Student: The target is L antigen family member 3: MATSHGSTNMQREPSVNHATGKLEFSLDVPFPSGREAAIALRSLSPDKEPRKGGITKEMTVTGNTLSVRWTAEEARILRVSVNSFMDHLSLVLETMEMFSSPFSQ
The starting nanobody, numbered sequentially along its chain, is: AVQLQASGGGFVQPGGSLRLSCAASGFFLKLYSMGWFRQAPGKEREFVSYISLSGSRTYYEDSVKGRFTISRDNSKNTVYLQMNSLRAEDTATYYCAARLPYGKGRSPEQYKYWGQGTQVTVSS

Structure prediction before any mutation:
Amino acid sequence: MATSHGSTNMQREPSVNHATGKLEFSLDVPFPSGREAAIALRSLSPDKEPRKGGITKEMTVTGNTLSVRWTAEEARILRVSVNSFMDHLSLVLETMEMFSSPFSQ
Amino acid sequence: AVQLQASGGGFVQPGGSLRLSCAASGFFLKLYSMGWFRQAPGKEREFVSYISLSGSRTYYEDSVKGRFTISRDNSKNTVYLQMNSLRAEDTATYYCAARLPYGKGRSPEQYKYWGQGTQVTVSS
Repeated sequence: MATSHGSTNMQREPSVNHATGKLEFSLDVPFPSGREAAIALRSLSPDKEPRKGGITKEMTVTGNTLSVRWTAEEARILRVSVNSFMDHLSLVLETMEMFSSPFSQ
Repeated sequence: AVQLQASGGGFVQPGGSLRLSCAASGFFLKLYSMGWFRQAPGKEREFVSYISLSGSRTYYEDSVKGRFTISRDNSKNTVYLQMNSLRAEDTATYYCAARLPYGKGRSPEQYKYWGQGTQVTVSS
């Protein structure tokens, strides 16, 4: 899920909050502007009732950055939620690329 | 902390091949479009190649089309530049860079994260 700084081997693991025993994972996604970040937030917003089973996902925009924070009781549920989000995020970003300034060859 | 590390440069004869790698750490590379740039001594840094987030779109500077191939491997969080049929004019320091998928992909100003570069020298 996340990589350590300076490593060429990608190992991404959720961290465990020792105070609560829950798994936590976060992602910060920079955008060219706050407008694009806010548009992404609206496009990626979950249903009012996110996944059952003790998972939470919170998204906020600060400046040009969309920040996403998960907590979950089980690693499998966390991985499913993160992977689903990453798929949707990739689609949003690719769509924005298509409309911004495609290459002329 | 986001880092890009370019590697795989070296000395090669004209007509030879090299494969450059650009390994990312501290972020999910699949969320960024990637580019390769090069700079020879006394010249401006110039665009070489670009790959979109999904890998579905690739672009090449005219002088390298048909000889260079950009690719990505999500499982290794790495982007590659396969360079075939190398020529003396390909001699340069090659830089990989990551950008948000907005704006013009030819423009270095659109790239937020840069690798340190790897030297490619093509000489007989």
Where do they meet?

Tutor: Mainly along a target helix carrying hydrophobic M86, L89 and L93 and acidic D87, E94 and E97, flanked by target P30 to P32 and a tail bearing F103. All structures and binding changes here are computed predictions, not observations. Each mutant carries nanobody replacements in the parent sequence, the best design so far.

Student: What does L31F+L53R do? Both leucines touch target L93, and L31 also meets M86 and L89.

Tutor: Predicted affinity is lower, and no reliable pose emerges. Added bulk or charge may suit this hydrophobic patch poorly.

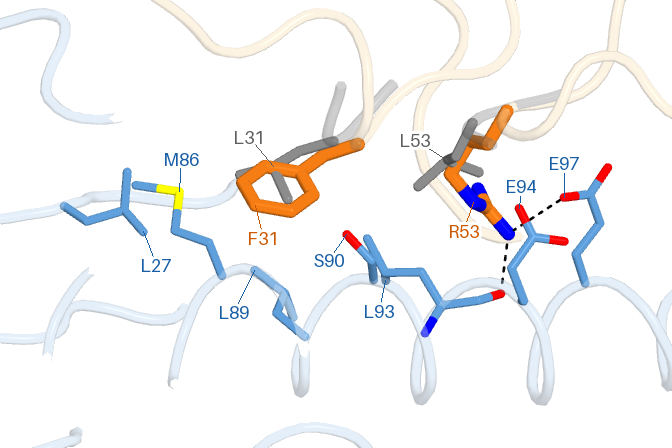
L31F+L53R near target M86, L89 and L93, with old side chains gray, new ones orange and target residues blue. These views use one predicted model apiece and draw its polar contacts as dashes; the text counts only contacts that most of the models share.

Student: And P101S+G105F? P101 rests on target L93 and E97, while G105 grazes F103.

Tutor: The score is about level, so neither is kept. The pose shifts, with serine barely reaching target P32 and phenylalanine meeting Q105. Gains and losses may cancel.

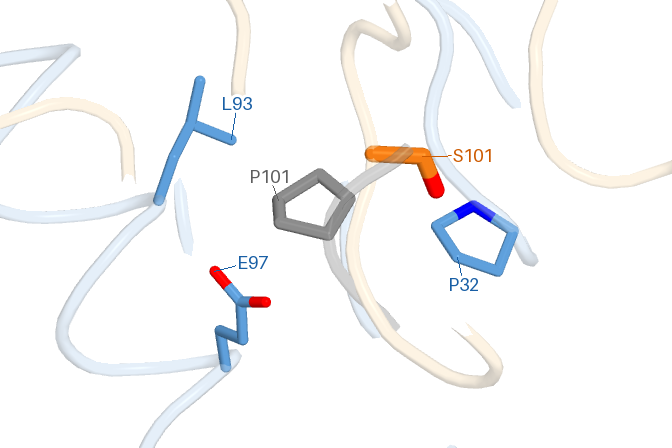
P101S beside target P32, L93 and E97.

Student: In K30R+Y102V, the lysine starts against target M86, and the tyrosine against F31, P32, L93 and M96. What happens?

Tutor: This mutant is superior by the score and becomes the parent sequence. Arginine keeps target M86, adding a salt bridge to D87 and a hydrogen bond to S90, which plausibly help. Valine lies against target P32 and E36.

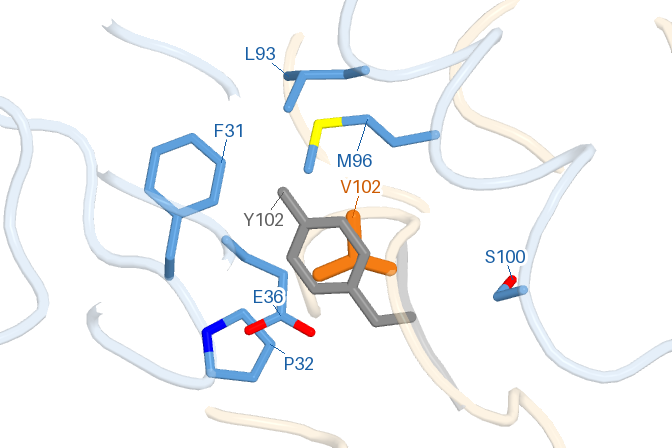
Y102V among target F31, P32, E36 and M96.

Student: What about L31V+Y32V+Y50V+S54L? L31 covers the hydrophobic patch, Y32 grazes target P30, and Y50 and S54 hydrogen-bond to target E97 and E94 respectively.

Tutor: It is inferior by the score. In a shifted pose, L54 meets target S90, L91 and E94, but V31 loses M86, V50 loses E97 and V32 has no stable partner. Any of these losses could matter.

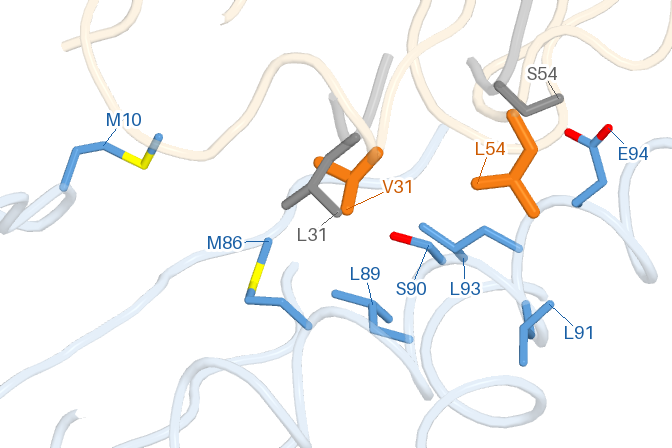
L31V+S54L along target M86, L89, L93 and E94.

Student: Y59 leans on target F103. How does Y59V fare?

Tutor: Predicted affinity is essentially unchanged, and tyrosine stays. Valine still reaches target F103, suggesting that this contact needs no ring from the nanobody.

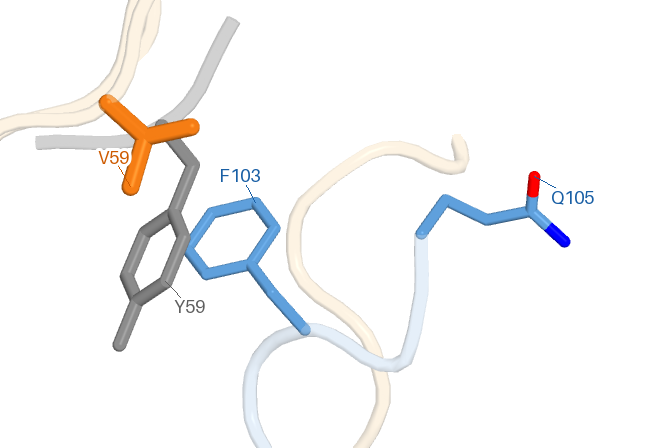
Y59V beside target F103 and Q105.

Student: And R30N+Y59R, changing the partners of target M86, D87, S90 and F103?

Tutor: Predicted affinity is far lower, with no dependable pose. Asparagine cannot form the salt bridge, though the new arginine may also hurt.

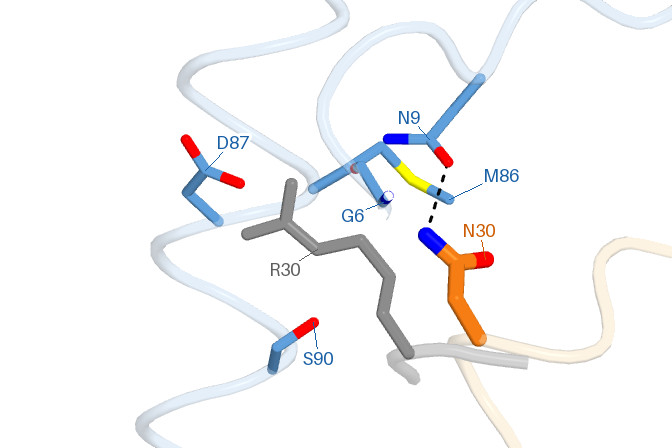
R30N near target M86, D87 and S90.

Student: F27 has no stable contact, and S52 only brushes target E97. What of F27Y+S52Y?

Tutor: It roughly ties, leaving the parent sequence in place. Y27 meets target T8 and N9, and Y52 meets E97 and P102. However, the shifted nanobody loses F28 packing and the S54 bond to target E94, perhaps offsetting those gains.

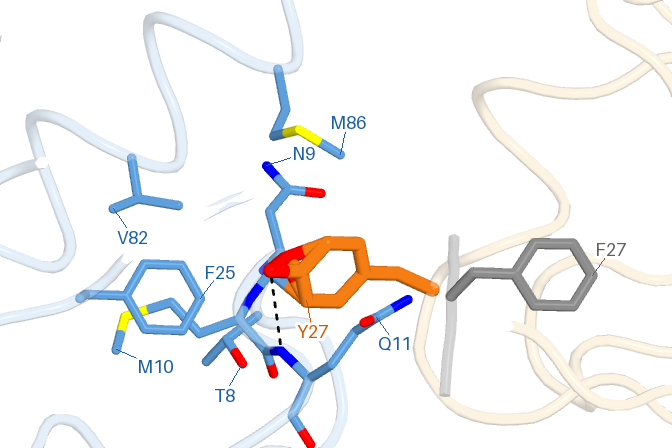
F27Y near target T8 and N9, with the old binder laid onto the new pose.

Student: How about R30K+K112D? R30 holds target M86, D87 and S90, and K112 touches P30.

Tutor: By the score, it is inferior. Lysine keeps the packing and salt bridge but misses target S90, while aspartate merely grazes H5. Either change could be responsible.

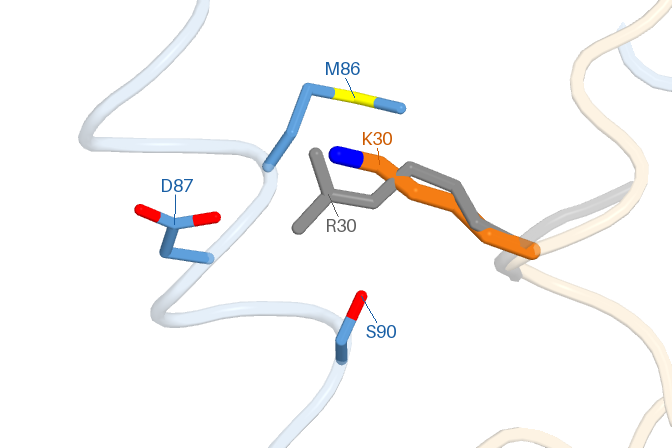
R30K beside target M86, D87 and S90.

Student: And R30K+K104R, where K104 barely reaches target S101?

Tutor: Predicted affinity is lower. R104 only skims target P102 and S104, and K30 again lacks the bond to target S90. That shared loss suggests charge alone is insufficient.

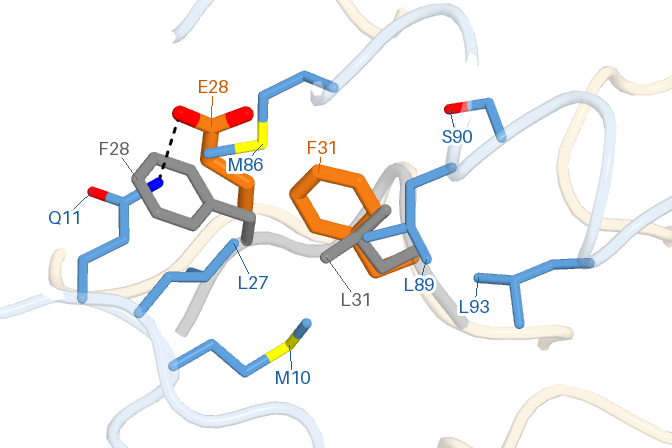
L31F+F28E near target M10, L27, M86 and L93.

Student: Alongside that mutant, consider G26I+F28E+L31F+K104L. G26 has no steady partner, F28 touches target M10, L27 and M86, and L31 covers the hydrophobic patch.

Tutor: That mutant is far inferior by the score and has no trustworthy pose. Placing glutamate against hydrophobic residues may be costly, and F31 may crowd the helix, but neither effect is isolated.

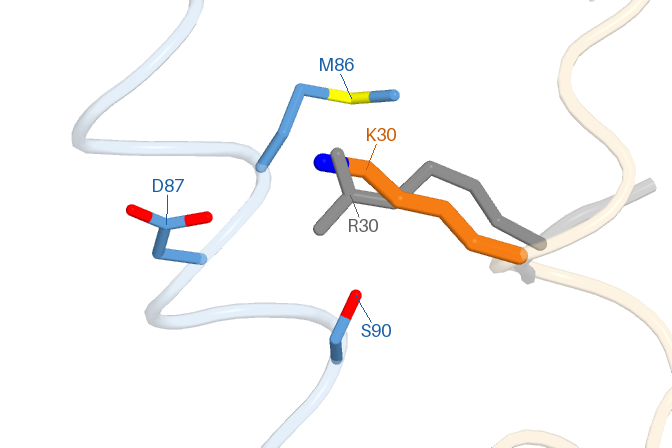
R30K facing target M86, D87 and S90.

Student: V102 touches target P32 and E36. What does reverting it with V102Y show?

Tutor: The score hardly moves, and valine stays. Tyrosine meets target P32, M96 and S100. Since either residue serves, the earlier gain probably comes from K30R.

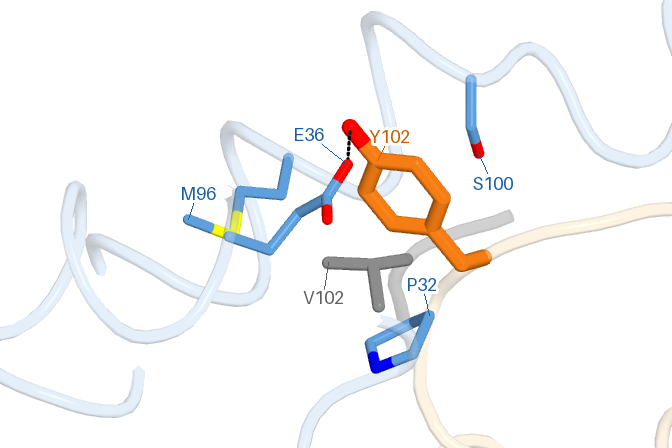
V102Y among target P32, E36, M96 and S100.

Student: What about R30G alone, at the contact with target M86, D87 and S90?

Tutor: Predicted affinity is lower. Glycine barely reaches target S90, and nanobody F28 loses target L27. Arginine's reach and bonding appear to matter.

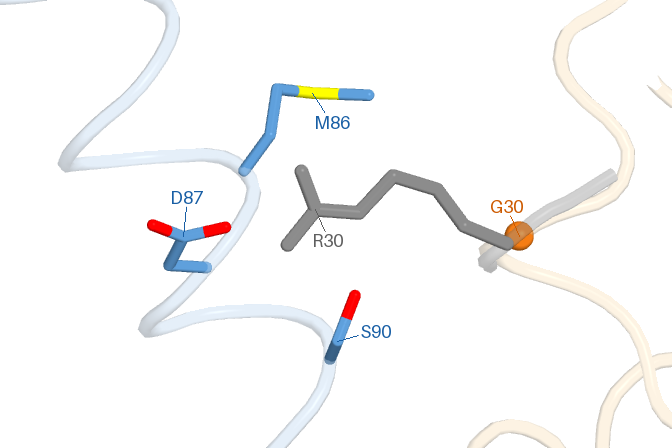
R30G near target M86, D87 and S90.

Student: G103 grazes target S100, and R106 rests on target F103. How does G103K+R106Y do?

Tutor: It is superior by the score, and both carry forward. Lysine meets target P32, while tyrosine has no stable contact. The pose shifts away from target F103, bringing nanobody P101 and V102 onto target F31 and nanobody R99 into a salt bridge with E97. This rearrangement may explain the gain.

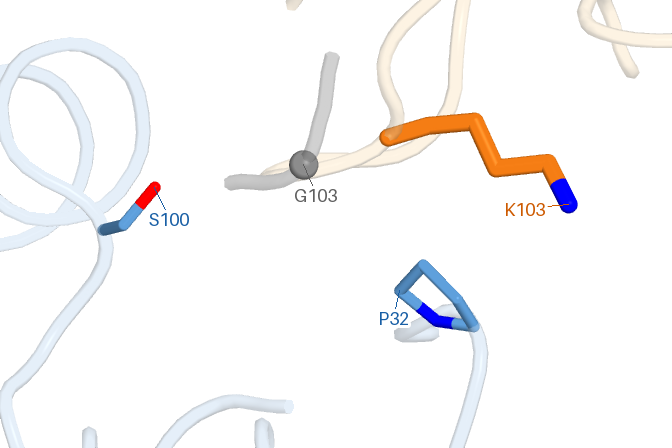
G103K beside target P32 and S100.

Student: And R30G+P101V? R30 bonds to the helix, and P101 now sits on target F31 and L93.

Tutor: Predicted affinity is much lower, and no pose is convincing. Losing proline's rigidity may compound the loss of arginine.

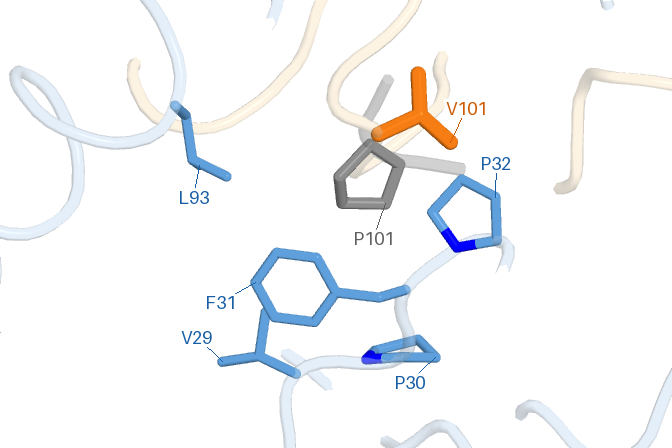
P101V near target F31, P32 and L93.

Student: What of F27L+S52N+K104R+Y106R? F27 and S52 graze target Q11 and E94, K104 bonds to the target E97 backbone, and Y106 lacks a steady partner.

Tutor: Predicted affinity is higher, making this the parent sequence. L27 and N52 make little or no contact. R104 lies against target E97 and F103 and bonds to the S101 backbone, while R106 meets target F103 and pairs backbones with Q105. Nanobody F47, Y50 and Y59 regain target F103, so recovering the tail probably helps, though no replacement is isolated.

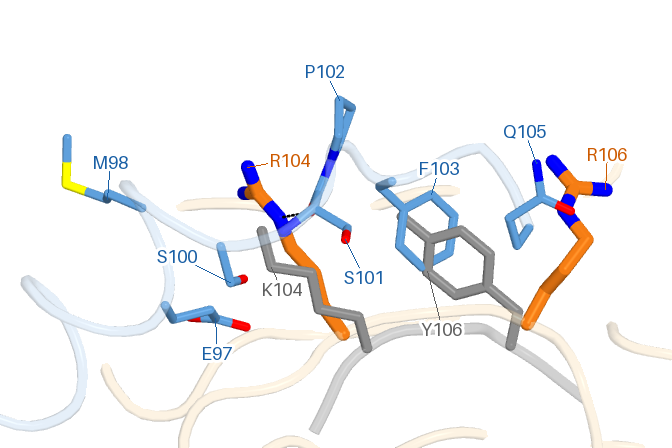
K104R+Y106R beside target E97, S101, F103 and Q105.

Student: R99 now has no lasting target contact. Does R99I matter?

Tutor: The mutant is superior by the score and is kept. Isoleucine has no stable partner either, so its own contacts cannot explain this. Nanobody V102 gains target P32 and L93, hinting at an indirect effect on loop shape.

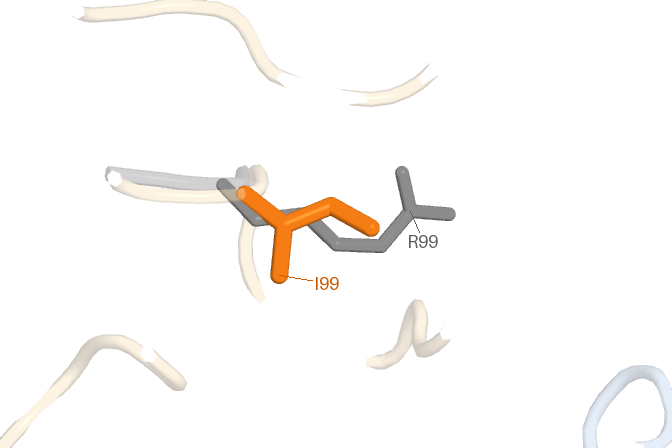
R99I, with no target residue close enough to draw.

Student: And V102H? Valine touches target F31, P32, E36, L93 and M96.

Tutor: Predicted affinity is lower. Histidine hydrogen-bonds to target E36 but loses L93, and nanobody R30 loses its bond to target N9. This largely hydrophobic spot may accept valine or tyrosine more readily than histidine.

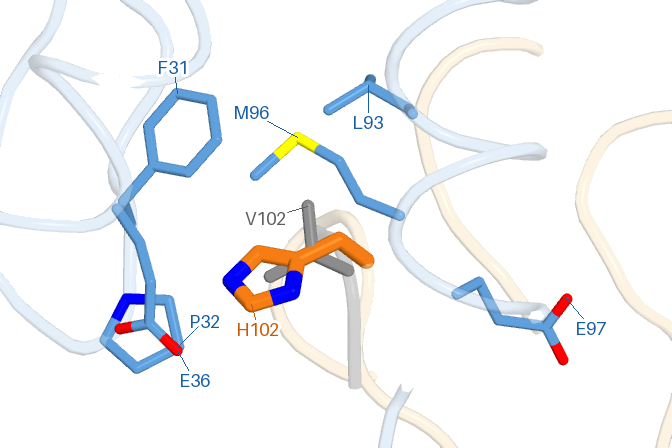
V102H among target F31, P32, E36, L93 and M96.

Student: How about R30G+S54N+L100S+R104V? R30 and S54 bond to the helix, L100 covers target P30 and P32, and R104 bonds to the target backbone at M98 and S101.

Tutor: It is far inferior by the score. In the shifted pose, N54 keeps target E94, but G30 loses its partners, S100 retains only target P32, and V104 touches the tail without those hydrogen bonds. The losses probably accumulate.

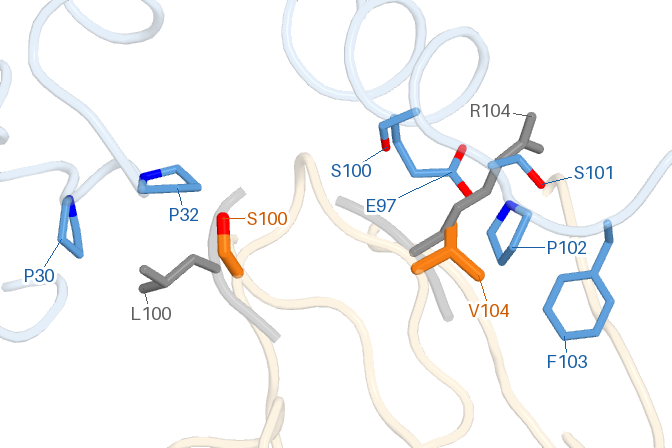
R104V+L100S near target P30, P32, S101 and F103.

Student: What does Y50V+G105F do? Y50 bonds to target E97 and touches F103, which G105 grazes.

Tutor: Predicted affinity is far lower. Valine keeps target F103 but loses E97, and phenylalanine finds no steady partner. The pose shifts, costing R30 its bonds to target N9 and S90. The missing hydroxyl or the added bulk could be responsible.

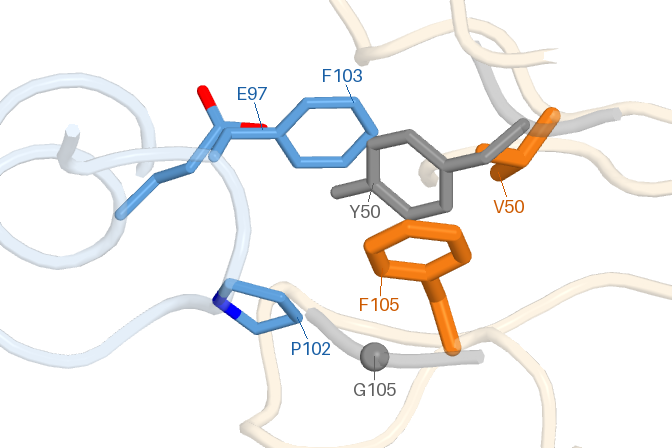
Y50V+G105F beside target E97, P102 and F103.

Student: Which design is best overall?

Tutor: The one carrying F27L+K30R+S52N+R99I+Y102V+G103K+K104R, which is far superior to the start by the score and has a confidently predicted interface: AVQLQASGGGFVQPGGSLRLSCAASGLFLRLYSMGWFRQAPGKEREFVSYINLSGSRTYYEDSVKGRFTISRDNSKNTVYLQMNSLRAEDTATYYCAAILPVKRGRSPEQYKYWGQGTQVTVSS

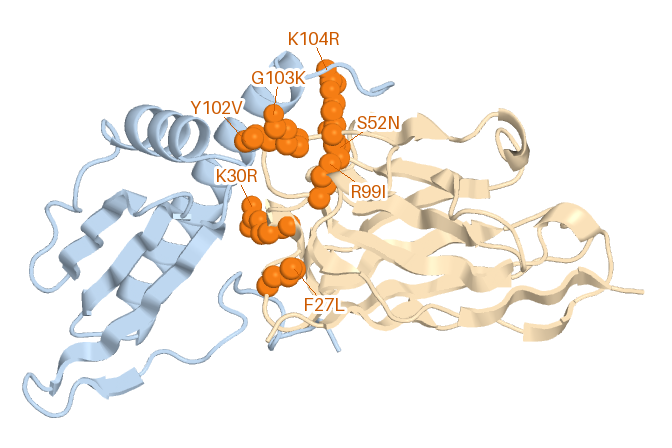
The final complex, with target pale blue, binder pale orange and side chains that differ from the start as orange spheres.

Student: What does this target want from a binder?

Tutor: The predictions favor arginine at nanobody position 30, reaching target D87, S90 and N9. They favor hydrophobic F28, L31 and L53 along the helix, with L100, P101 and V102 around target P30 to P32 and L93, and isoleucine over arginine at 99. Hydroxyls on nanobody Y50, S54 and S56 meet target E97 and E94, and K103 pairs with target E36. Nanobody F47, Y50, Y59, R104 and R106 surround target F103, although valine also serves at 59.

They disfavor shortening R30 or placing histidine at 102. Less certainly, because these come only in combinations, they also disfavor L31F, F28E and Y50V.